Target, a bacterial DUF4375 domain-containing protein: MFSTILKKKLSNNQVANVFINAIFDSVDSGWKEIALLINEDPAFIESPNLSEEDSGLFGLIIIVGNLSFLESTFDNHQVVNIERIIFQKLSKIYGVTESQFQDLIREYQSFIKRVNRPSKNMVYGMSKAVFHKYNLNDFQDEYFKRLQNPNPLFLKRMDEVMKFYIWNWDAFLKKYKINS

Starting antibody Fv: VH: DVQLQESGPSLVKPSQTLSLTCSVTGDVDTNAMYSWIRKFPGNRLEYMGYVFVNGQSNYNPSLKSRISITRDTSKNQYYLDLNSVTTEDTATYYCANDLVDYWGQGTLVTVSA VL: DIVLTQSPATLSVTPGNSVSLSCRASQSVKQFLHWYQQKSHESPRLLIKFRKFLVSGIPSRFSGSGSGTDFTLSINSVETEDFGMYFCQQEYGFPFTFGGGTKLEIK

Structure prediction before any mutation:
């Protein structure tokens, strides 16, 4: 059997561009609404009052989360090649050395893993990371504030919206093939 | 995807305890929660309460001391107990996953002498 | 409890036309309002989360708007499969509450 439709081939550099552009577009277009949902969440007795300019920490969390899904989608050889290019491009965007950017990403990866224990659900870990990185504990009622743990309803609401920021690699790979 | 199935008696006498089971299959999130909702004759929906996989729960104050929502995570089952029922508790009972994202099929429970 | 009032109670429409369903809250629920569809002999189905986030798999002819106390579900070019009951639900204040529903039926 032959197919009249061939998958368009993309280089590792093109995949890295798609990854970065999709994430930055999603964060840029969506952060205002995410900040509003956080600021108005009923778990908080006082609004965190995040501004439209506070997307930086959220953006890094989204990058780390999507790197994890990239790593679960591709084999080790492909991951190494694509991630190297991603780190090169992102370090330039952030105005730092590649080594400094890698350290920042590893710091976020380690943090997410730690707050997520014993869970291995990356979306849940990302939601916890938002809670901690934005110091949202300070705004909870006294019960949760004392525990230094997020209100579980807040986490559930964050999980629900966080899913919109996960790149769909399965759908991507149905349309494209990657040259190594 | 998550699938939910309610089971239990379809007829309960007044003053007895209504006991229902929600059996869950499919992918379960570590931050999952399960709710019980009932639909009265006339299409009025009432949120009864929830339990998280980790055991944290909350109940509608209108049901207060009559309701208990519990779980057995090894069986992936979630339970509703409603004590001291009256004919006003006649309804279709649903379990639902998360913040009411996915609903079971529902089970009609009639409370009648 | 936060009361959600849906209007109209029944809405008759010819397929192909567009409709809007209203949900009003007795006090502000901010962004925390959801929309469900329930067809005859089926379980409720989530359509829209947090007033305007269209759930994966729901047709793009559905949309949501509003905030605070006034919310709208819009269906652009109603199809025959869309007839049934529609409920709004708030998750801002516990206990969570549902509206009384709007029945969408063929004209």
């Amino acid at each position: 059997m032959f197919s009249t439709i061939l998958k368009k081939k993309l280089s590792n550099n093109q995949v890295a561009n798609v990854f970065i552009n999709a994430i930055f577009d999603s964060v840029d277009s969506g952060w205002k609404e995410i900040a509003l949902l956080i600021n108005e969440d009923p778990a908080f007795i006082e609004s965190p009052n995040l501004s439209e300019e506070d997307s930086g920490l959220f953006g890094l969390i989204i990058i780390v989360g999507n790197l994890s899904f990239l790593e679960s989608t591709f084999d080790n050889h492909q991951v190494v090649n694509i991630e190297r290019i991603i780190f090169q491009k992102l370090s330039k965007i952030y105005g730092v050395t590649e080594s400094q950017f890698q350290d920042l990403i590893r710091e976020y990866q380690s943090f997410i893993k730690r707050v997520n224990r014993p869970s291995k659900n990356m979306v849940y870990g990302m939601s916890k990371a938002v809670f901690h990185k934005y110091n949202l504990n300070d705004f909870q009622d006294e019960y949760f504030k004392r525990l230094q743990n997020p209100n579980p309803l807040f986490l559930k609401r964050m999980d629900e919206v966080m899913k919109f920021y996960i790149w769909n690699w399965d759908a991507f790979l149905k349309k494209y093939k990657i040259n190594s | 995807d998550v699938q939910l199935q309610e089971s239990g008696p379809s007829l309960v006498k007044p003053s007895q305890t209504l006991s229902l089971t929600c059996s869950v299959t499919g992918d379960v999130d570590t931050n999952a929660m399960y709710s019980w909702i009932r639909k009265f004759p006339g299409n009025r929906l009432e949120y009864m309460g929830y339990v998280f996989v980790n055991g944290q729960s909350n109940y509608n104050p209108s049901l207060k001391s009559r309701i208990s929502i519990t779980r057995d995570t090894s069986k992936n089952q979630y339970y509703l107990d409603l004590n001291s029922v009256t004919t006003e508790d006649t309804a279709t009972y649903y379990c639902a996953n998360d913040l009411v994202d996915y609903w079971g099929q529902g089970t009609l429970v009639t409370v009648s002498a | 409890d936060i009361v959600l009032t849906q209007s109209p109670a029944t809405l008759s429409v010819t397929p192909g036309n567009s409709v809007s369903l209203s949900c009003r809250a007795s006090q502000s629920v901010k962004q925390f309002l959801h929309w469900y569809q329930q067809k005859s002999h089926e379980s409720p189905r989530l359509l829209i989360k947090f007033r305007k986030f269209l759930v994966s798999g729901i047709p793009s002819r559905f949309s949501g708007s509003g905030s605070g106390t006034d919310f709208t579900l819009s269906i652009n070019s109603v199809e025959t499969e869309d007839f049934g009951m529609y409920f709004c639900q708030q998750e801002y204040g516990f206990p969570f509450t549902f509206g009384g529903g709007t029945k969408l039926e063929i004209k």

The site is mostly helical. One side presents Leu36 and Leu37 among the acidic Glu33, Glu40 and Asp41. The other runs from Pro152 to Phe164 and mixes hydrophobic and charged residues, with Asn121 and Tyr124 nearby. Binder residues are marked HC (heavy chain) or LC (light chain), and unmarked residues belong to the target. Numbering is sequential along each chain rather than by an antibody scheme.

All structures and binding effects here are computed, with no experimental measurement behind them. Each trial is made on the reference, the best design so far, and is compared with it.

Trial 1 is LC E91D, and with it the binder is predicted to bind the target more avidly. LC Glu91, in CDR-L3, lies against Arg157 and forms a salt bridge with it, whereas the aspartate makes a backbone hydrogen bond to that residue. Elsewhere, HC Asp101 pairs with Lys163 and LC Phe53 reaches Val161. The shorter acid may let neighbouring loops settle closer while keeping a negative charge near the arginine. This design becomes the reference.

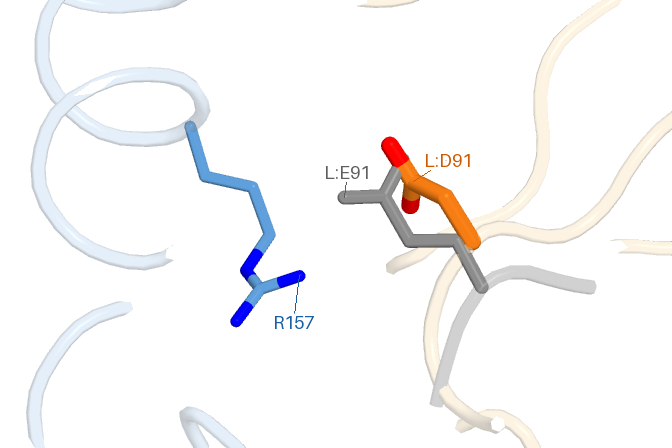
LC E91D beside Arg157, with the old side chain in gray, the new one in orange and the target in blue. Each close-up shows one of several predicted models, with close polar atoms joined by dashes; the text counts only contacts that most of the models share.

Trial 2 combines HC D29P, LC Q31R and LC K52F, and in their presence predicted binding appears unaffected. HC Pro29 still rests on Asn121 but lacks the aspartate's hydrogen bonds to Ser119 and Asn121. LC Arg31 trades contact with Leu37 for a salt bridge to Glu40. LC Phe52 gives up the lysine's salt bridge to Glu33 and finds no lasting partner. Gains and losses may cancel, and the reference stays.

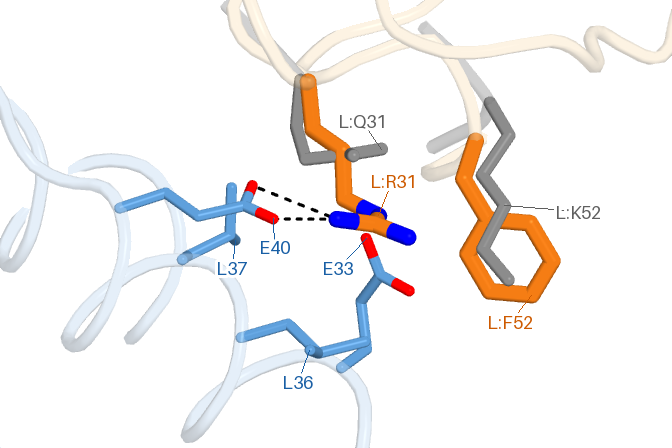
LC Q31R and LC K52F with Glu33, Leu36, Leu37 and Glu40.

In trial 3, modelled binding under LC Q31W is severely impaired. The tryptophan in CDR-L1 lies on Leu36 and Leu37 as the glutamine does, but LC Phe53 loses its hold on Glu33 and Val161. The rigid, bulky ring probably disturbs the fit of the adjacent CDR-L2, and it offers no charge to the surrounding acids.

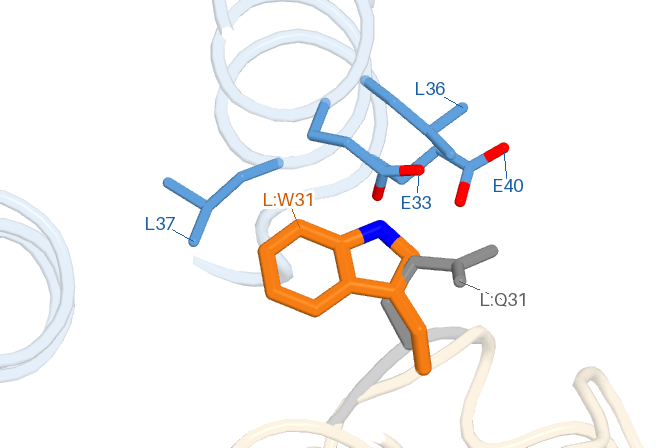
LC Q31W with Glu33, Leu36, Leu37 and Glu40.

Trial 4 is HC L99G, which per the model lowers affinity. HC Leu99, in CDR-H3, sits against Lys156, Arg157 and Glu160, while glycine only grazes Lys156. The hydrogen bonds from HC Asp29 to Asn121 and from HC Asn31 to Lys156 also go. LC Lys49 gains a salt bridge to Glu160 but comes close to the like-charged Lys156. Charged side chains have greasy stems, and covering them is likely the leucine's contribution.

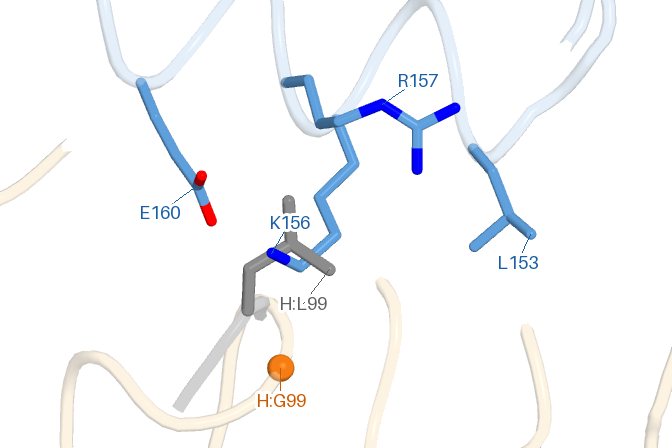
HC L99G with Leu153, Lys156, Arg157 and Glu160.

In trial 5, LC D91S is expected to impair binding. Serine keeps the backbone hydrogen bond to Arg157, and HC Leu99 and LC Lys49 even add polar contacts with Glu160, so the contacts do not explain the drop. Taken with the glutamate result, it suggests that this position prefers a side chain that is both short and acidic.

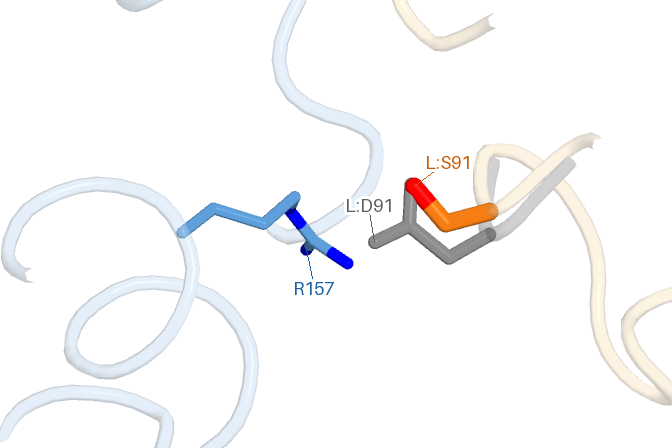
LC D91S beside Arg157.

With LC Q31T, trial 6, the modelled binder may well bind just as before. Threonine keeps Leu36 but no longer reaches Leu37. The glutamine's contact with Leu37 therefore seems dispensable, and a small neutral residue is tolerated. The reference is unchanged.

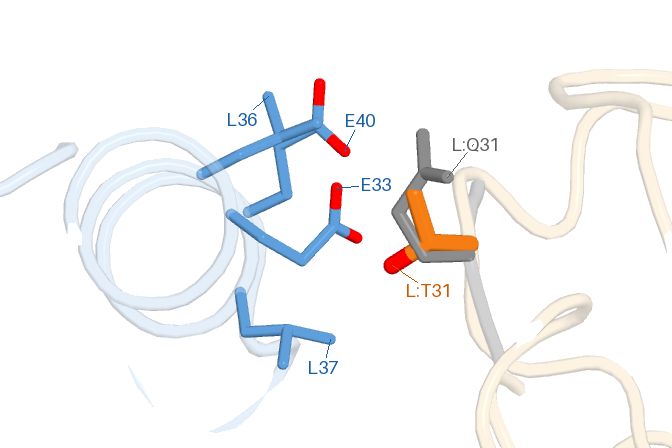
LC Q31T with Glu33, Leu36, Leu37 and Glu40.

Trial 7 introduces LC L54Y, and computed binding appears unaffected. Leucine and tyrosine alike only brush Phe164 from the edge of CDR-L2, so the larger ring has little to work with. LC Phe53 picks up Leu37, but the replacement is not kept.

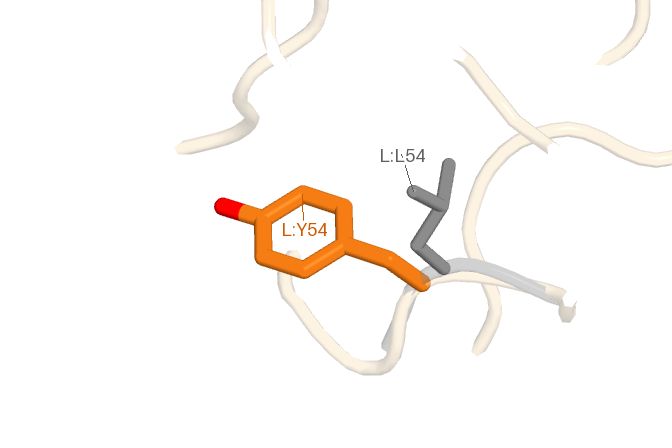
LC L54Y, with no target residue near enough to be drawn.

In trial 8, predicted binding under HC A32W is greatly impaired. HC Ala32, in CDR-H1, makes only marginal contact with Lys156, and with tryptophan there the complex has no reliable predicted arrangement. No new contacts can be read, but a plausible cause is lack of room between HC Asn31 and HC Met33, both of which engage the target.

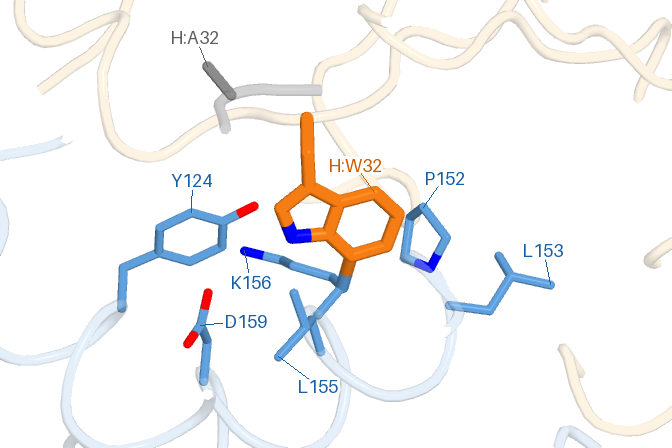
HC A32W with Tyr124, Pro152, Leu153, Leu155, Lys156 and Asp159.

Trial 9 takes LC Q31R alone, and per the model it boosts affinity. The glutamine rests on Leu36 and Leu37. Arginine keeps Leu36 and forms salt bridges with Glu33 and Glu40. Its slim, flexible stem probably fits where tryptophan does not, while its charge suits the acids in a way threonine cannot. This design becomes the reference, and it implies that the other replacements in trial 2 together offset a gain.

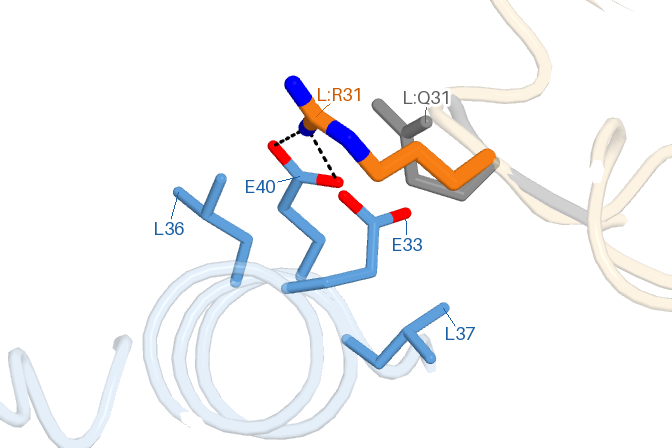
LC Q31R with Glu33, Leu36, Leu37 and Glu40.

Trial 10 combines HC D29E, HC T30D and HC D101K, which together are expected to impair binding. HC Glu29 keeps the hydrogen bond to Asn121 but leans on Tyr124 instead. HC position 30 stays peripheral, skimming Pro118 rather than Ser119 and Tyr124. HC Lys101 escapes the aspartate's repulsion from Glu160, but turns a salt bridge with Lys163 into a meeting of positive charges. That reversal is a plausible cause, though it is not tested alone.

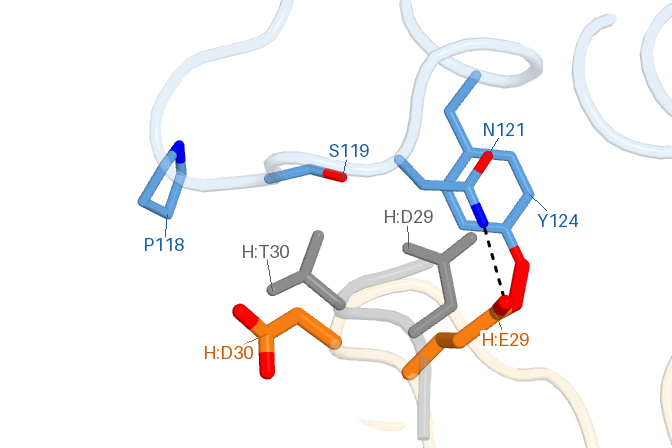
HC D29E and HC T30D with Pro118, Ser119, Asn121 and Tyr124.

With LC K52L, LC L54V and LC V55E, trial 11, the binder is predicted to bind more avidly. LC Leu52 stays against Glu33 without the lysine's salt bridge, and LC Val54 remains at the fringe of Phe164. LC Glu55, replacing a valine that hardly meets Phe164, pairs with Lys163 although it lies near Glu160. LC Phe53 also gains Leu37. No single replacement can be credited, and all three enter the reference.

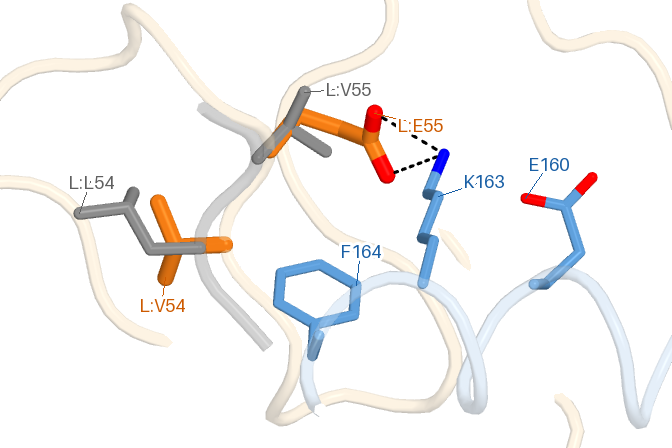
LC V55E and LC L54V with Glu160, Lys163 and Phe164.

In the presence of HC D29Q, trial 12, modelled binding appears unaffected. Glutamine rests less on Asn121 than aspartate does but keeps the hydrogen bond, so a negative charge seems unnecessary here. The reference keeps the aspartate.

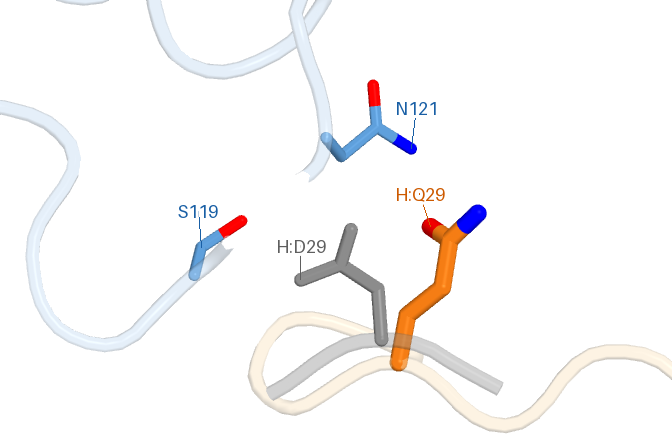
HC D29Q with Ser119 and Asn121.

In trial 13, predicted binding under LC E55L is preserved. Leucine loses both the salt bridge to Lys163 and the repulsion from Glu160, and just skims Phe164. HC Asp101 takes over the pairing with Lys163. The glutamate's salt bridge is thus unlikely to explain trial 11 by itself. LC Glu55 stays in the reference.

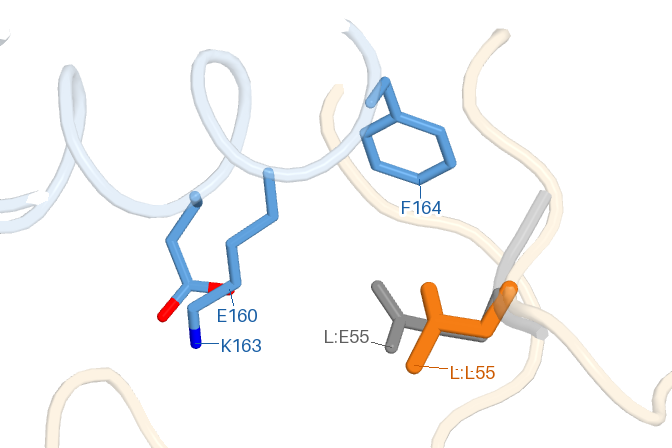
LC E55L with Glu160, Lys163 and Phe164.

Trial 14 is HC Q56N, which per the model does not alter affinity. The CDR-H2 glutamine only grazes Phe144 and Pro152, and the shorter asparagine has no persistent contact. There is apparently little to lose here, and the reference stands.

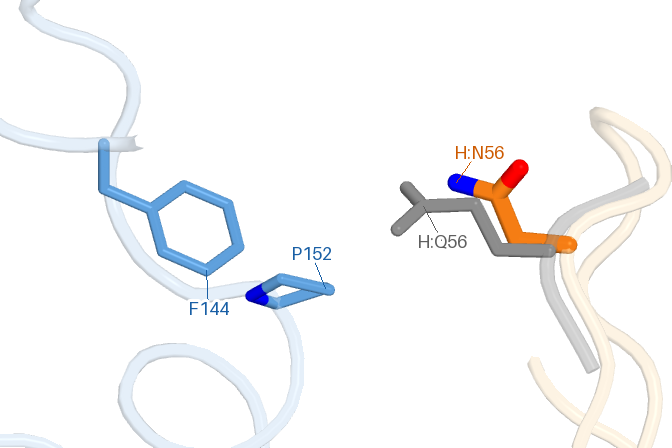
HC Q56N with Phe144 and Pro152.

In trial 15, LC V54L is expected to make no difference to binding. The restored leucine is as marginal to Phe164 as the valine, although LC Glu55 no longer crowds Glu160. The valine stays, but it seems to contribute little to the gain in trial 11.

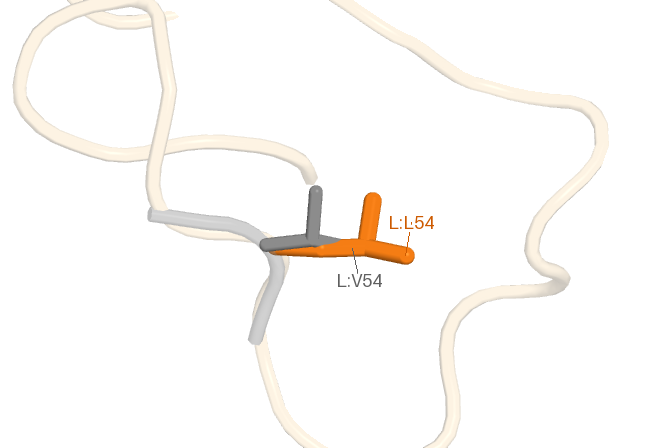
LC V54L, with no target residue near enough to be drawn.

With LC L52I, trial 16, the modelled binder may well bind just as before. Isoleucine lies against Glu33 as leucine does, so the branching of the side chain seems unimportant. The leucine is retained.

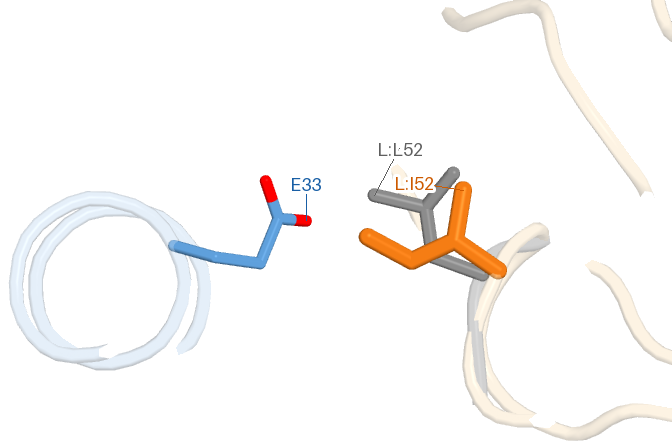
LC L52I beside Glu33.

Trial 17 introduces HC D101N, and computed binding appears unaffected. The amide turns an unfavourable approach to Glu160 into a hydrogen bond, and LC Asp91 gains a salt bridge with Arg157. These contacts do not explain the lack of improvement, and the reference is unchanged.

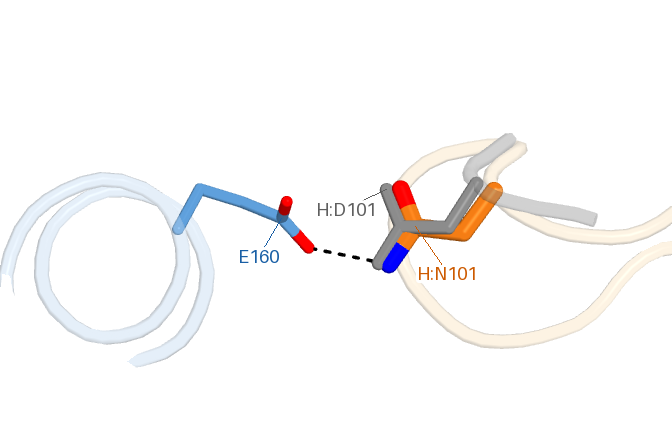
HC D101N beside Glu160.

The best design is the one from trial 11, carrying LC Q31R, K52L, L54V, V55E and E91D with the heavy chain untouched. It is predicted to bind far better than the start, and its interface is modelled with confidence.

Final sequence: VH: DVQLQESGPSLVKPSQTLSLTCSVTGDVDTNAMYSWIRKFPGNRLEYMGYVFVNGQSNYNPSLKSRISITRDTSKNQYYLDLNSVTTEDTATYYCANDLVDYWGQGTLVTVSA VL: DIVLTQSPATLSVTPGNSVSLSCRASQSVKRFLHWYQQKSHESPRLLIKFRLFVESGIPSRFSGSGSGTDFTLSINSVETEDFGMYFCQQDYGFPFTFGGGTKLEIK

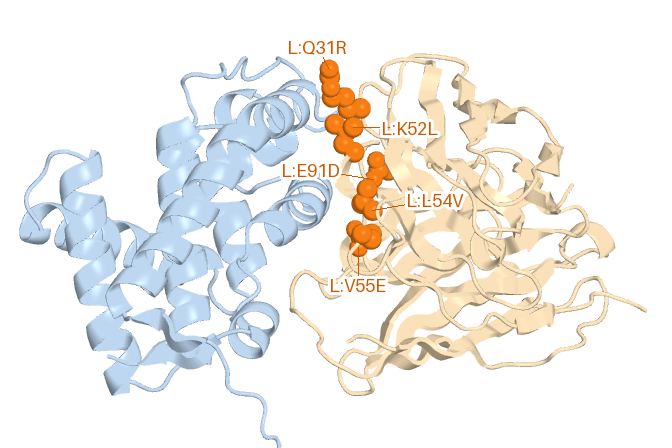
The final complex, with the target in pale blue, the binder in pale orange and the side chains that differ from the start as orange spheres.

For this target, the predictions favor a long, flexible positive side chain at LC position 31, between Glu33 and Glu40, and a short acid at LC position 91, near Arg157. They also favor a hydrophobic side chain at HC position 99, against Lys156 and Arg157. The CDR-L2 replacements are supported as a set, with leucine or isoleucine at LC position 52.

Much of the modelled interface rests on residues that no trial changes. LC Phe32, Phe50 and Phe53 cover the surface around Leu37, while HC Met33, Tyr50 and Phe52 and LC Phe96 gather on Leu153. HC Asn31 hydrogen-bonds to Asp159, HC Asp98 pairs with Lys156, and LC Arg51 pairs with Glu33.

HC positions 29, 56 and 101 accept an amide, and LC positions 54 and 55 tolerate the single replacements tried. The predictions argue against tryptophan at LC position 31 or HC position 32, glycine at HC position 99, serine at LC position 91 and, less certainly, a positive charge facing Lys163.